The nanobody studied here covered a largely hydrophobic surface on a TlpA family protein disulfide reductase from an Anaerolineales bacterium. The patch ran across several strands, a neighboring helix and the loops beside them.

Target sequence: MVLNFWASWCKPCEQEAAELEEAWKFYEADDEVVFLGADYVDTEPEARAYLKKYGITFSNGPDMGTKISQMFRIRGVPETYFIDQNGVLYFVKIGPFVSVDEIKSIVAQKLP

Starting nanobody: EVQLVESGGGLVQAGGSLRLSCVASGITFGLNFMAWYRQPPGNERDWVATIVYERIIYADSVKGRFTVSRDNAKNTLYLQMNSLEPEDTATYYCWDWPNNIWGQGTLVTVSS

Folding the sequences together gives this model.
């Protein structure tokens, strides 16, 4: 599981959006790999516009009342949490990814 | 399509217990990204608990009295409510936050 915290007003999130989508497309046929975005402190119209602008196709849900952000104790956006098949958090990325290969290398650590 | 159906609500005396069920169908992330909310009569929806994999956080008002559990074979999320108080009277909803889908709710009435 790749859990990405983002917001439409977050400029560094824009820098990694294409990399996240490309990594998702690489893994989307693999039933054991899922990407999920948590939209942090945002509005639904602005969040939908962001997803459309950057062509994001993986699932995204609102972090209503910041409960998910509080659970993970995020400091801001973007932050990305990598969770294995047993629900165990094994890697945290603070700040934007710089390449698709960075994302793929972290996902590959827990592939069978 | 995701559908959520809550059940198990009813009338119970203060100090009593109830177990609510939320039967899910069509879910893409299993029961790993769920929440319980409640709406007291004439009031706004209040947060009860959020579930992300093995991580569960509770509202302070229910912590120690309410417990979330899952039966993945039945696609059912449970809310065990103990030591019920009249202030727990509400319609209880389960929520699939990645898809932003709510159940229809089940009414719990706690009499003094």
């Amino acid at each position: 599981m790749v859990l990405n915290f983002w917001a439409s007003w977050c400029k560094p999130c824009e820098q990694e959006a294409a990399e996240l989508e490309e990594a998702w497309k690489f893994y989307e046929a693999d039933d054991e790999v899922v990407f999920l975005g948590a939209d942090y402190v945002d509005t639904e119209p602005e969040a939908r516009a962001y997803l459309k602008k950057y062509g994001i196709t993986f699932s995204n849900g609102p972090d209503m009342g910041t409960k998910i952000s509080q659970m993970f104790r995020i400091r801001g956006v973007p932050e990305t949490y990598f969770i294995d098949q047993n629900g165990v958090l094994y890697f945290v990325k603070i700040g934007p990814f710089v390449s698709v290969d960075e994302i793929k290398s972290i996902v590959a650590q827990k592939l069978p | 399509e995701v559908q959520l159906v809550e059940s198990g609500g009813g009338l119970v005396q203060a100090g009593g217990s109830l177990r609510l069920s939320c039967v899910a169908s069509g879910i893409t992330f299993g029961l790993n990204f769920m929440a319980w909310y409640r709406q007291p009569p004439g009031n706004e929806r209040d947060w009860v608990a959020t579930i992300v994999y093995e991580r569960i956080i509770y509202a302070d008002s229910v912590k120690g009295r309410f417990t979330v559990s899952r039966d993945n074979a039945k696609n059912t999320l449970y809310l065990q409510m103990n030591s019920l108080e009249p202030e727990d009277t509400a319609t209880y909803y389960c929520w699939d936050w990645p898809n932003n889908i709510w159940g229809q709710g089940t009414l719990v009435t706690v009499s003094s």

All structures and binding effects described here came from computation, and none was measured in a laboratory. Numbering runs sequentially along each chain and follows no antibody scheme. Each variant was made from, and compared with, the best design so far, called the template.

At the start, the binder's CDR1 lay over target Met1 and Leu36, CDR2 over Met71 and Phe72, and CDR3 across Leu36, Gly61 and Pro62. Binder framework residues Tyr37 and Trp102 rested on target Met64, and Trp47 on target Lys67.

## Variant 1: positions 53 and 97

Tyr53Asp with Trp97Phe was predicted to weaken binding. The binder's Tyr53, in CDR2, had covered target Met1, Ile83 and Gly87, while its Trp97, in CDR3, lay against target Leu36, Ala38, Gly61 and Ile68. The variant could not be placed reliably, so its contacts were unknown. A carboxylate among nonpolar groups is costly, but the smaller ring at 97 could also have mattered.

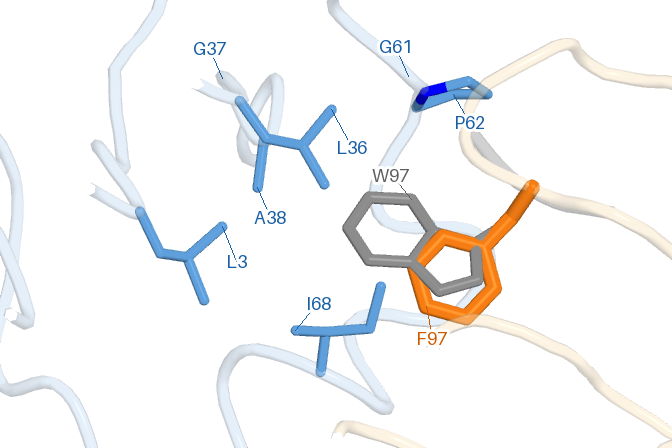
Trp97Phe laid onto the template's pose near target Leu36, Ala38 and Ile68, with the old side chain gray, the new one orange and target residues blue. Only one of the repeated predictions is pictured each time, with dashes for its possible hydrogen bonds; only those that persist from model to model count as bonds in the text.

## Variant 2: positions 52 and 53

The pair Val52Ala and Tyr53Val was disfavored by the calculation. Binder Val52 had touched Met71 and Phe72 on the target helix, next to the site of binder Tyr53. No trustworthy pose emerged. Both edits shortened side chains, plausibly leaving hydrophobic surface uncovered.

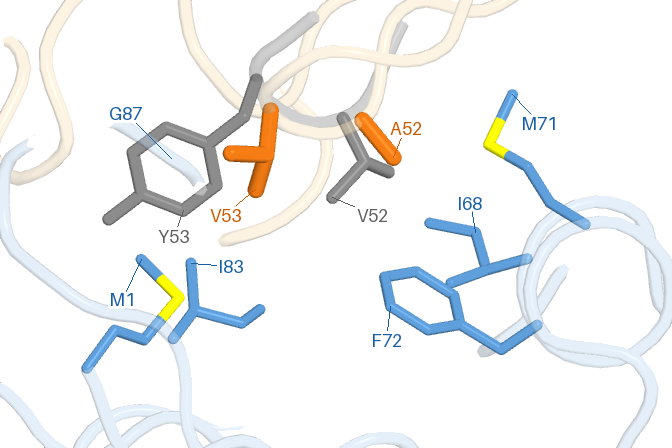
Val52Ala and Tyr53Val near target Met1, Met71, Phe72 and Ile83.

## Variant 3: positions 29 and 53

With Phe29Arg and Tyr53Asn, the modelled interaction got weaker. In CDR1, the binder's Phe29 had rested on target Met1, Val34, Leu36 and Ser59. Two aromatic rings gave way to polar groups at once, and with the binding geometry uncertain, neither edit could be singled out.

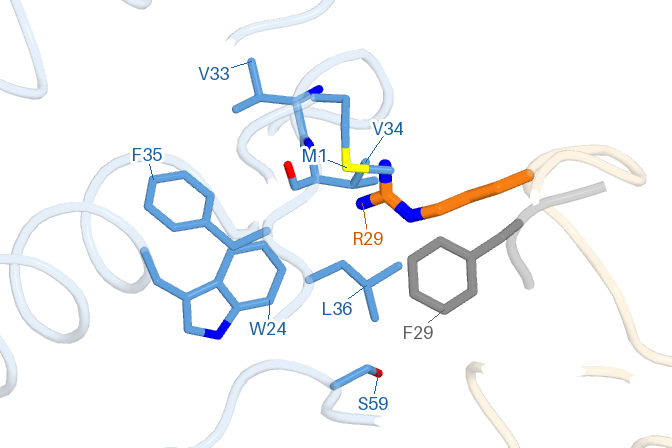
Phe29Arg laid onto the template's pose near target Met1, Val34, Leu36 and Ser59.

## Variant 4: position 98

Pro98Glu alone was predicted to be deleterious. The binder's proline, in CDR3, had sat on target Leu36. The variant found no dependable pose, but a likely explanation was that glutamate brought a charge against a leucine, which could not compensate it for lost water.

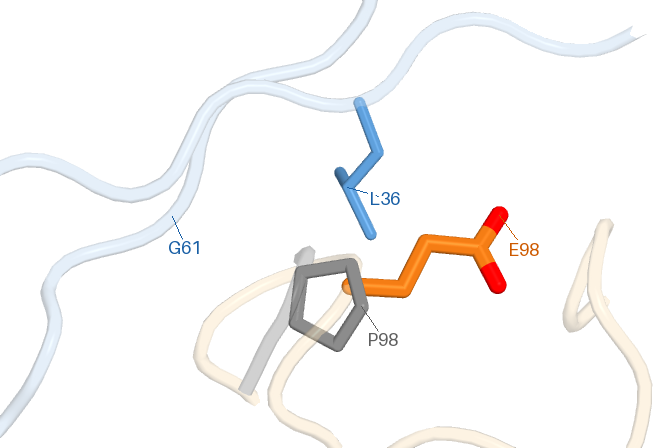
Pro98Glu laid onto the template's pose beside target Leu36 and Gly61.

## Variant 5: positions 95 and 98

A variant carrying Trp95Ile and Pro98Gln was predicted to bind worse. Binder Trp95, also in CDR3, had spanned target Pro62 and Met64. Isoleucine offered less surface, and glutamine again put a polar group by target Leu36. Either could have contributed, and the complex was too uncertain to show new contacts.

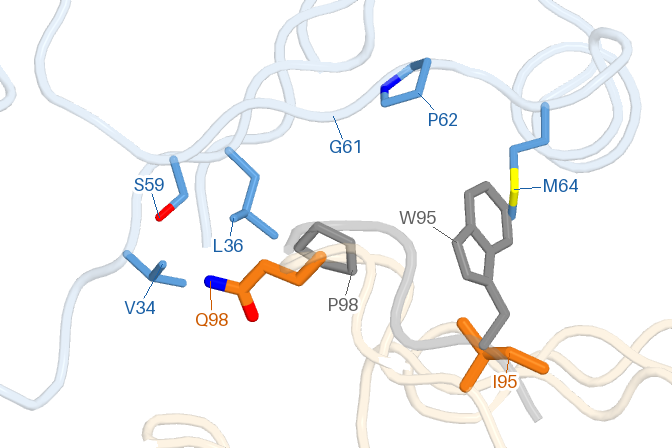
Trp95Ile and Pro98Gln near target Leu36, Pro62 and Met64.

## Variant 6: positions 55 and 56

Arg55Ser and Ile56Asp together were disfavored by the calculation. In CDR2, the binder's Arg55 had lain along target Met71 and Phe72, whereas its Ile56 only grazed Met71. Arginine's long side chain can cover nonpolar surface that serine cannot reach, which may have mattered, although the variant's placement remained unresolved. The starting design stayed the template.

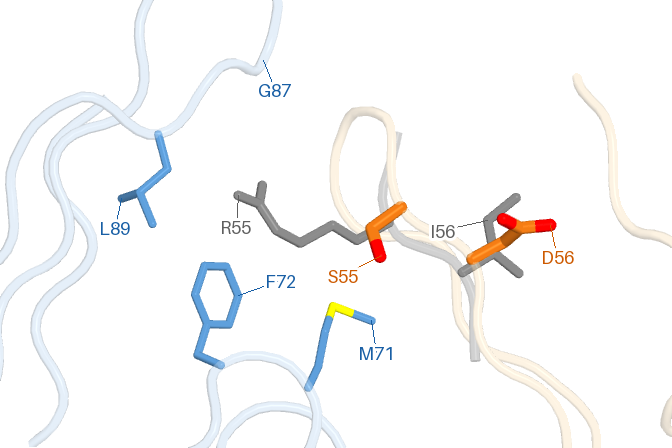
Arg55Ser and Ile56Asp laid onto the template's pose near target Met71 and Phe72.

## Variant 7: positions 29 and 33

Phe29Lys with Phe33Ile was predicted to strengthen binding. Binder Lys29 gave up the ring's hydrophobic contacts and hydrogen-bonded to the backbone of target Asp31. Binder Ile33, also in CDR1, kept its predecessor's contacts with target Met1 and Leu36.

The pose shifted as well. Among other changes, binder Arg55 gained a hydrogen bond to the backbone of target Gly87, while binder Trp97 left target Ala38. The gain could have come from either edit or from this resettling, and both edits entered the template.

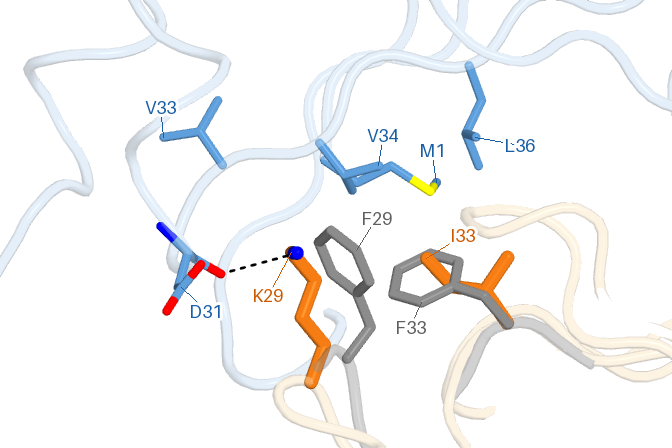
Phe29Lys and Phe33Ile near target Met1, Asp31 and Leu36, with the old binder laid onto the new pose.

## Variant 8: positions 54 and 97

After Glu54Gln and Trp97Leu, the modelled interaction got much stronger. Binder Glu54, in CDR2, had lacked a steady partner, whereas the neutral glutamine touched target Gly87. Binder Trp97 had by then been contacting target Leu3, Leu36 and Gly61, with its backbone hydrogen-bonded to Ser59. Leucine instead settled against target Gly61 and Ile68.

The pose moved again, and binder Lys29 now bonded to the backbone of target Glu28, Asp30 and Val33. The compact leucine may have let the binder seat better, though its share could not be separated from the glutamine's. Both were carried forward.

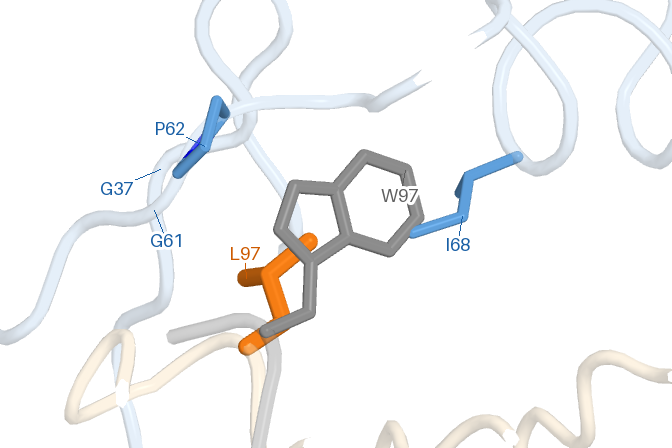
Trp97Leu near target Gly61, Pro62 and Ile68, with the old binder laid onto the new pose.

## Variant 9: positions 33 and 97

Ile33Tyr combined with Leu97Gly was predicted to bind far worse. Binder Ile33 had reached target Met1, Leu3, Leu36 and Ile68, and tyrosine kept these except Leu3. Binder Gly97 made a backbone hydrogen bond to target Ser59 but lost leucine's contacts with Gly61 and Ile68. That bond and some new contacts elsewhere apparently could not offset the lost hydrophobic packing.

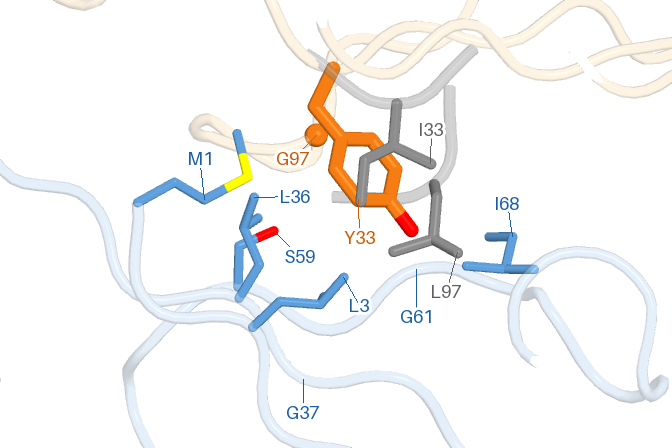
Ile33Tyr and Leu97Gly near target Leu3, Leu36, Ser59 and Ile68.

## Variant 10: positions 29 and 30

The CDR1 edits Lys29Phe and Gly30Asp were predicted to be beneficial. The restored binder Phe29 merely brushed target Ser59, giving up lysine's hydrogen bonds and its contact with target Val34. Neither glycine nor aspartate at binder position 30 had a stable partner. Binder Leu97 gained target Ala38, but the contacts did not readily explain the result. This variant became the template.

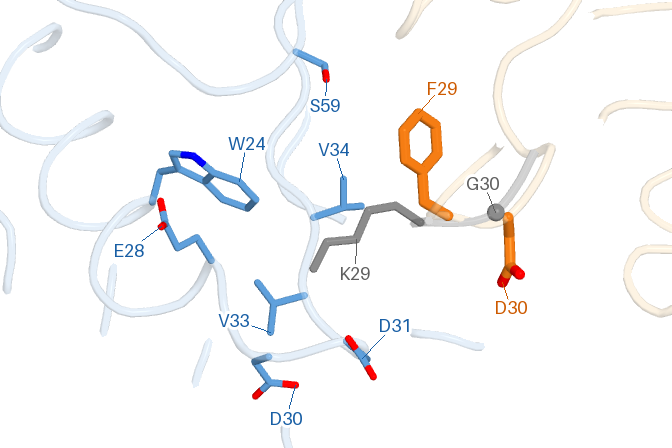
Lys29Phe and Gly30Asp near target Glu28, Asp30, Val33, Val34 and Ser59.

## Variant 11: positions 55 and 100

Arg55Leu with Asn100Val was strongly disfavored by the calculation. Binder Arg55 had combined packing against target Met71 and Phe72 with a hydrogen bond to the Gly87 backbone, and binder Asn100, in CDR3, had touched target Pro62. No reliable complex was obtained. Leucine's side chain cannot donate a hydrogen bond, one possible reason that greater hydrophobicity did not help.

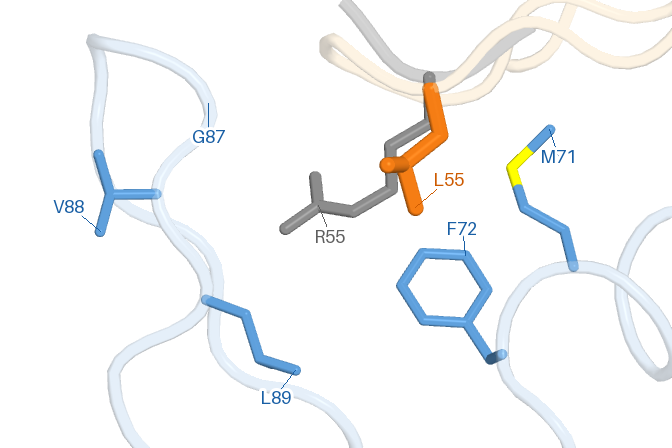
Arg55Leu laid onto the template's pose near target Met71, Phe72 and Gly87.

## Variant 12: positions 53 and 100

Tyr53Lys and Asn100Lys were together predicted to weaken binding greatly. They put positive charges where the binder had met uncharged partners: target Met1, Ile83 and Gly87 for the tyrosine, and Pro62 for the asparagine. The pose was indeterminate. Every replacement of binder Tyr53 had fared poorly, suggesting a need for the ring, though each came with a second edit.

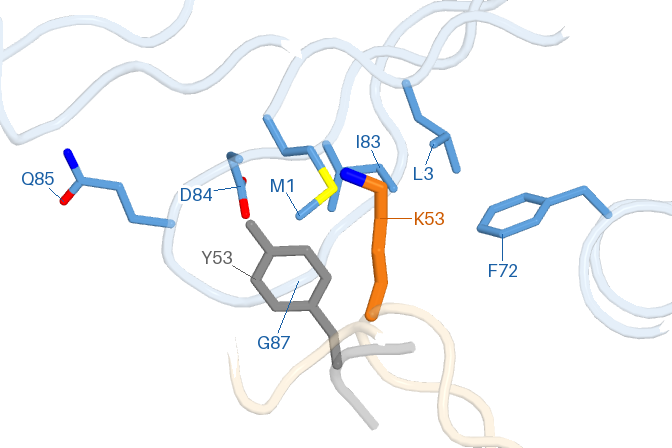
Tyr53Lys laid onto the template's pose near target Met1, Ile83 and Gly87.

## Variant 13: position 97

The single edit Leu97Ile was predicted to be highly deleterious. Binder Leu97 had fitted against target Ala38, Gly61 and Ile68, and its isomer gave no convincing pose. Isoleucine has the same size and similar hydrophobicity but branches closer to the backbone, so the site appeared to select for shape.

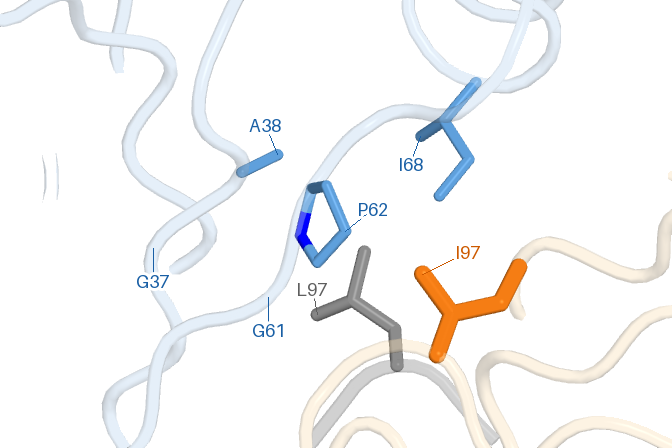
Leu97Ile laid onto the template's pose near target Ala38, Gly61 and Ile68.

## Variant 14: positions 55 and 97

With Arg55Ile and Leu97Phe, the modelled interaction got much weaker. Isoleucine could not supply binder Arg55's hydrogen bond to target Gly87, and a rigid ring may have been awkward where leucine had met target Ala38, Gly61 and Ile68. Both explanations remained inferences, since the binder could not be positioned with certainty.

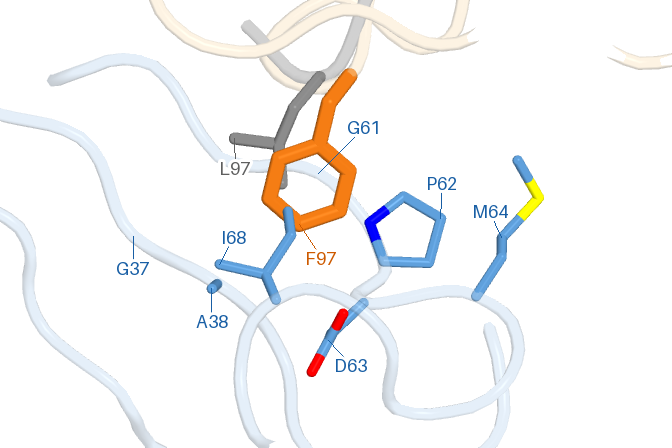
Leu97Phe laid onto the template's pose near target Ala38, Gly61 and Ile68.

## Variant 15: position 56

Ile56Val was predicted to bind worse. Both side chains only skimmed target Met71, yet binder Arg55 lost its contact with target Phe72, and binder Leu97 its contact with target Ala38. The isoleucine perhaps acted indirectly, by supporting the conformation of CDR2, and it was retained.

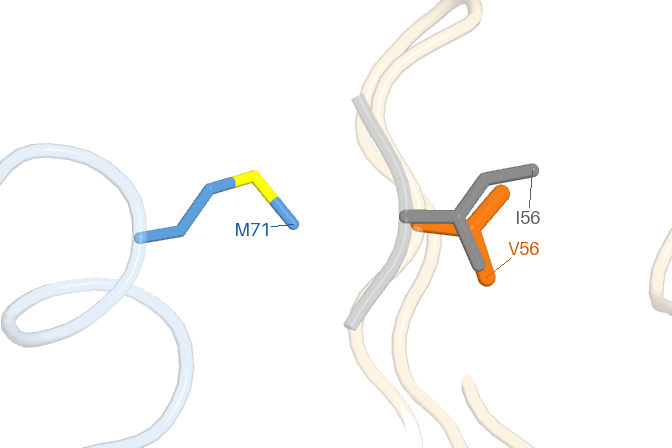
Ile56Val beside target Met71.

## Variant 16: position 98

Pro98Tyr was favored by the calculation. Where the binder's proline had touched only target Leu36, tyrosine spread over Val34, Leu36 and Ser59, and its backbone hydrogen-bonded to Ser59. Unlike glutamate or glutamine, it offered a broad ring to this nonpolar strand, a likely source of the gain.

Elsewhere, binder Asp30 gained target Val34 and binder Trp95 gained target Ile68, while binder Ile33 lost target Met1 and Leu36, and binder Arg55 lost target Phe72. Tyr98 joined the template.

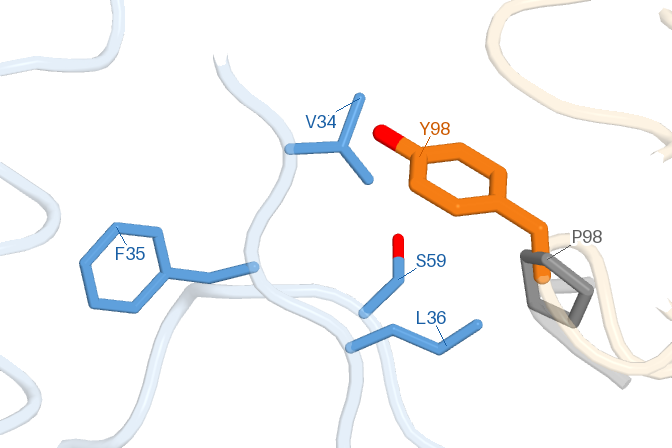
Pro98Tyr near target Val34, Leu36 and Ser59.

## Variant 17: positions 30 and 100

Asp30Asn with Asn100Ser was predicted to weaken binding. Binder Asp30 had rested on target Val34, and binder Asn100 by then on target Gly61. Their replacements made only glancing contacts, the asparagine with target Met1 and Val34, the serine with target Asn60, Gly61 and Pro62. Binder Tyr98 also lost its hydrogen bond to target Ser59, suggesting that the changes loosened nearby contacts.

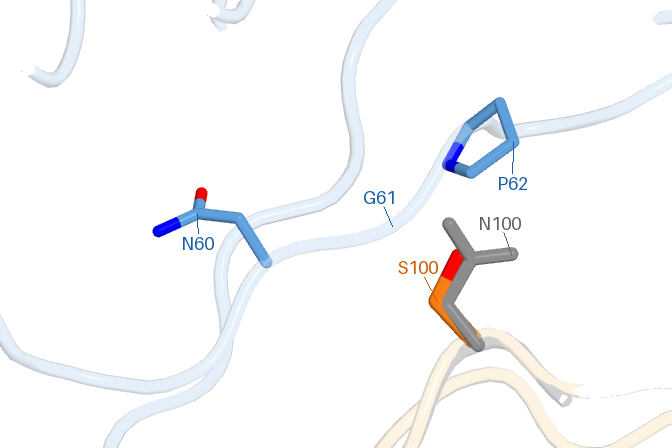
Asn100Ser near target Asn60, Gly61 and Pro62.

## The overall best design

Variant 16 was the best design, predicted to bind far better than the start and with a confidently modelled interface. It carried Gly30Asp, Phe33Ile, Glu54Gln, Trp97Leu and Pro98Tyr, with position 29 back at phenylalanine.

Final nanobody: EVQLVESGGGLVQAGGSLRLSCVASGITFDLNIMAWYRQPPGNERDWVATIVYQRIIYADSVKGRFTVSRDNAKNTLYLQMNSLEPEDTATYYCWDLYNNIWGQGTLVTVSS

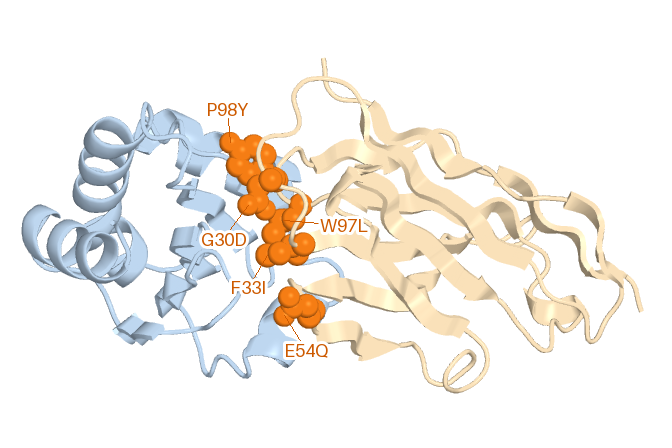
The whole final complex, with the target pale blue, the binder pale orange and side chains that differ from the start as orange spheres.

## What this target wanted from a binder

The predictions favored closely fitted hydrophobic side chains in CDR3. Single edits gave the clearest evidence: leucine at binder position 97, against target Leu36, Gly61 and Ile68, and tyrosine at 98, over target Val34, Leu36 and Ser59. Beside them, binder Trp95 covered target Pro62, Met64 and Ile68, and binder Ile33 met target Leu3 and Ile68.

In CDR2, the favored designs kept an aromatic Tyr53 over target Met1, Ile83 and Gly87, and Arg55, which finally both lay on target Met71 and hydrogen-bonded to its backbone. These preferences rested on paired edits and were less certain. Binder Thr50, Val52 and Ile57 helped cover the target helix, and the framework contacts with target Met64 and Lys67 persisted. At the margins, binder Asp30 and Asn100 were preferred as a pair.

The predictions argued against glutamate at binder position 98, isoleucine at 97 and valine at 56. More tentatively, they disfavored glycine or phenylalanine at 97, a smaller or charged residue at 53, and the loss of arginine at 55. Overall, they favored nonpolar coverage of the right shape, supported by hydrogen bonds involving the backbone.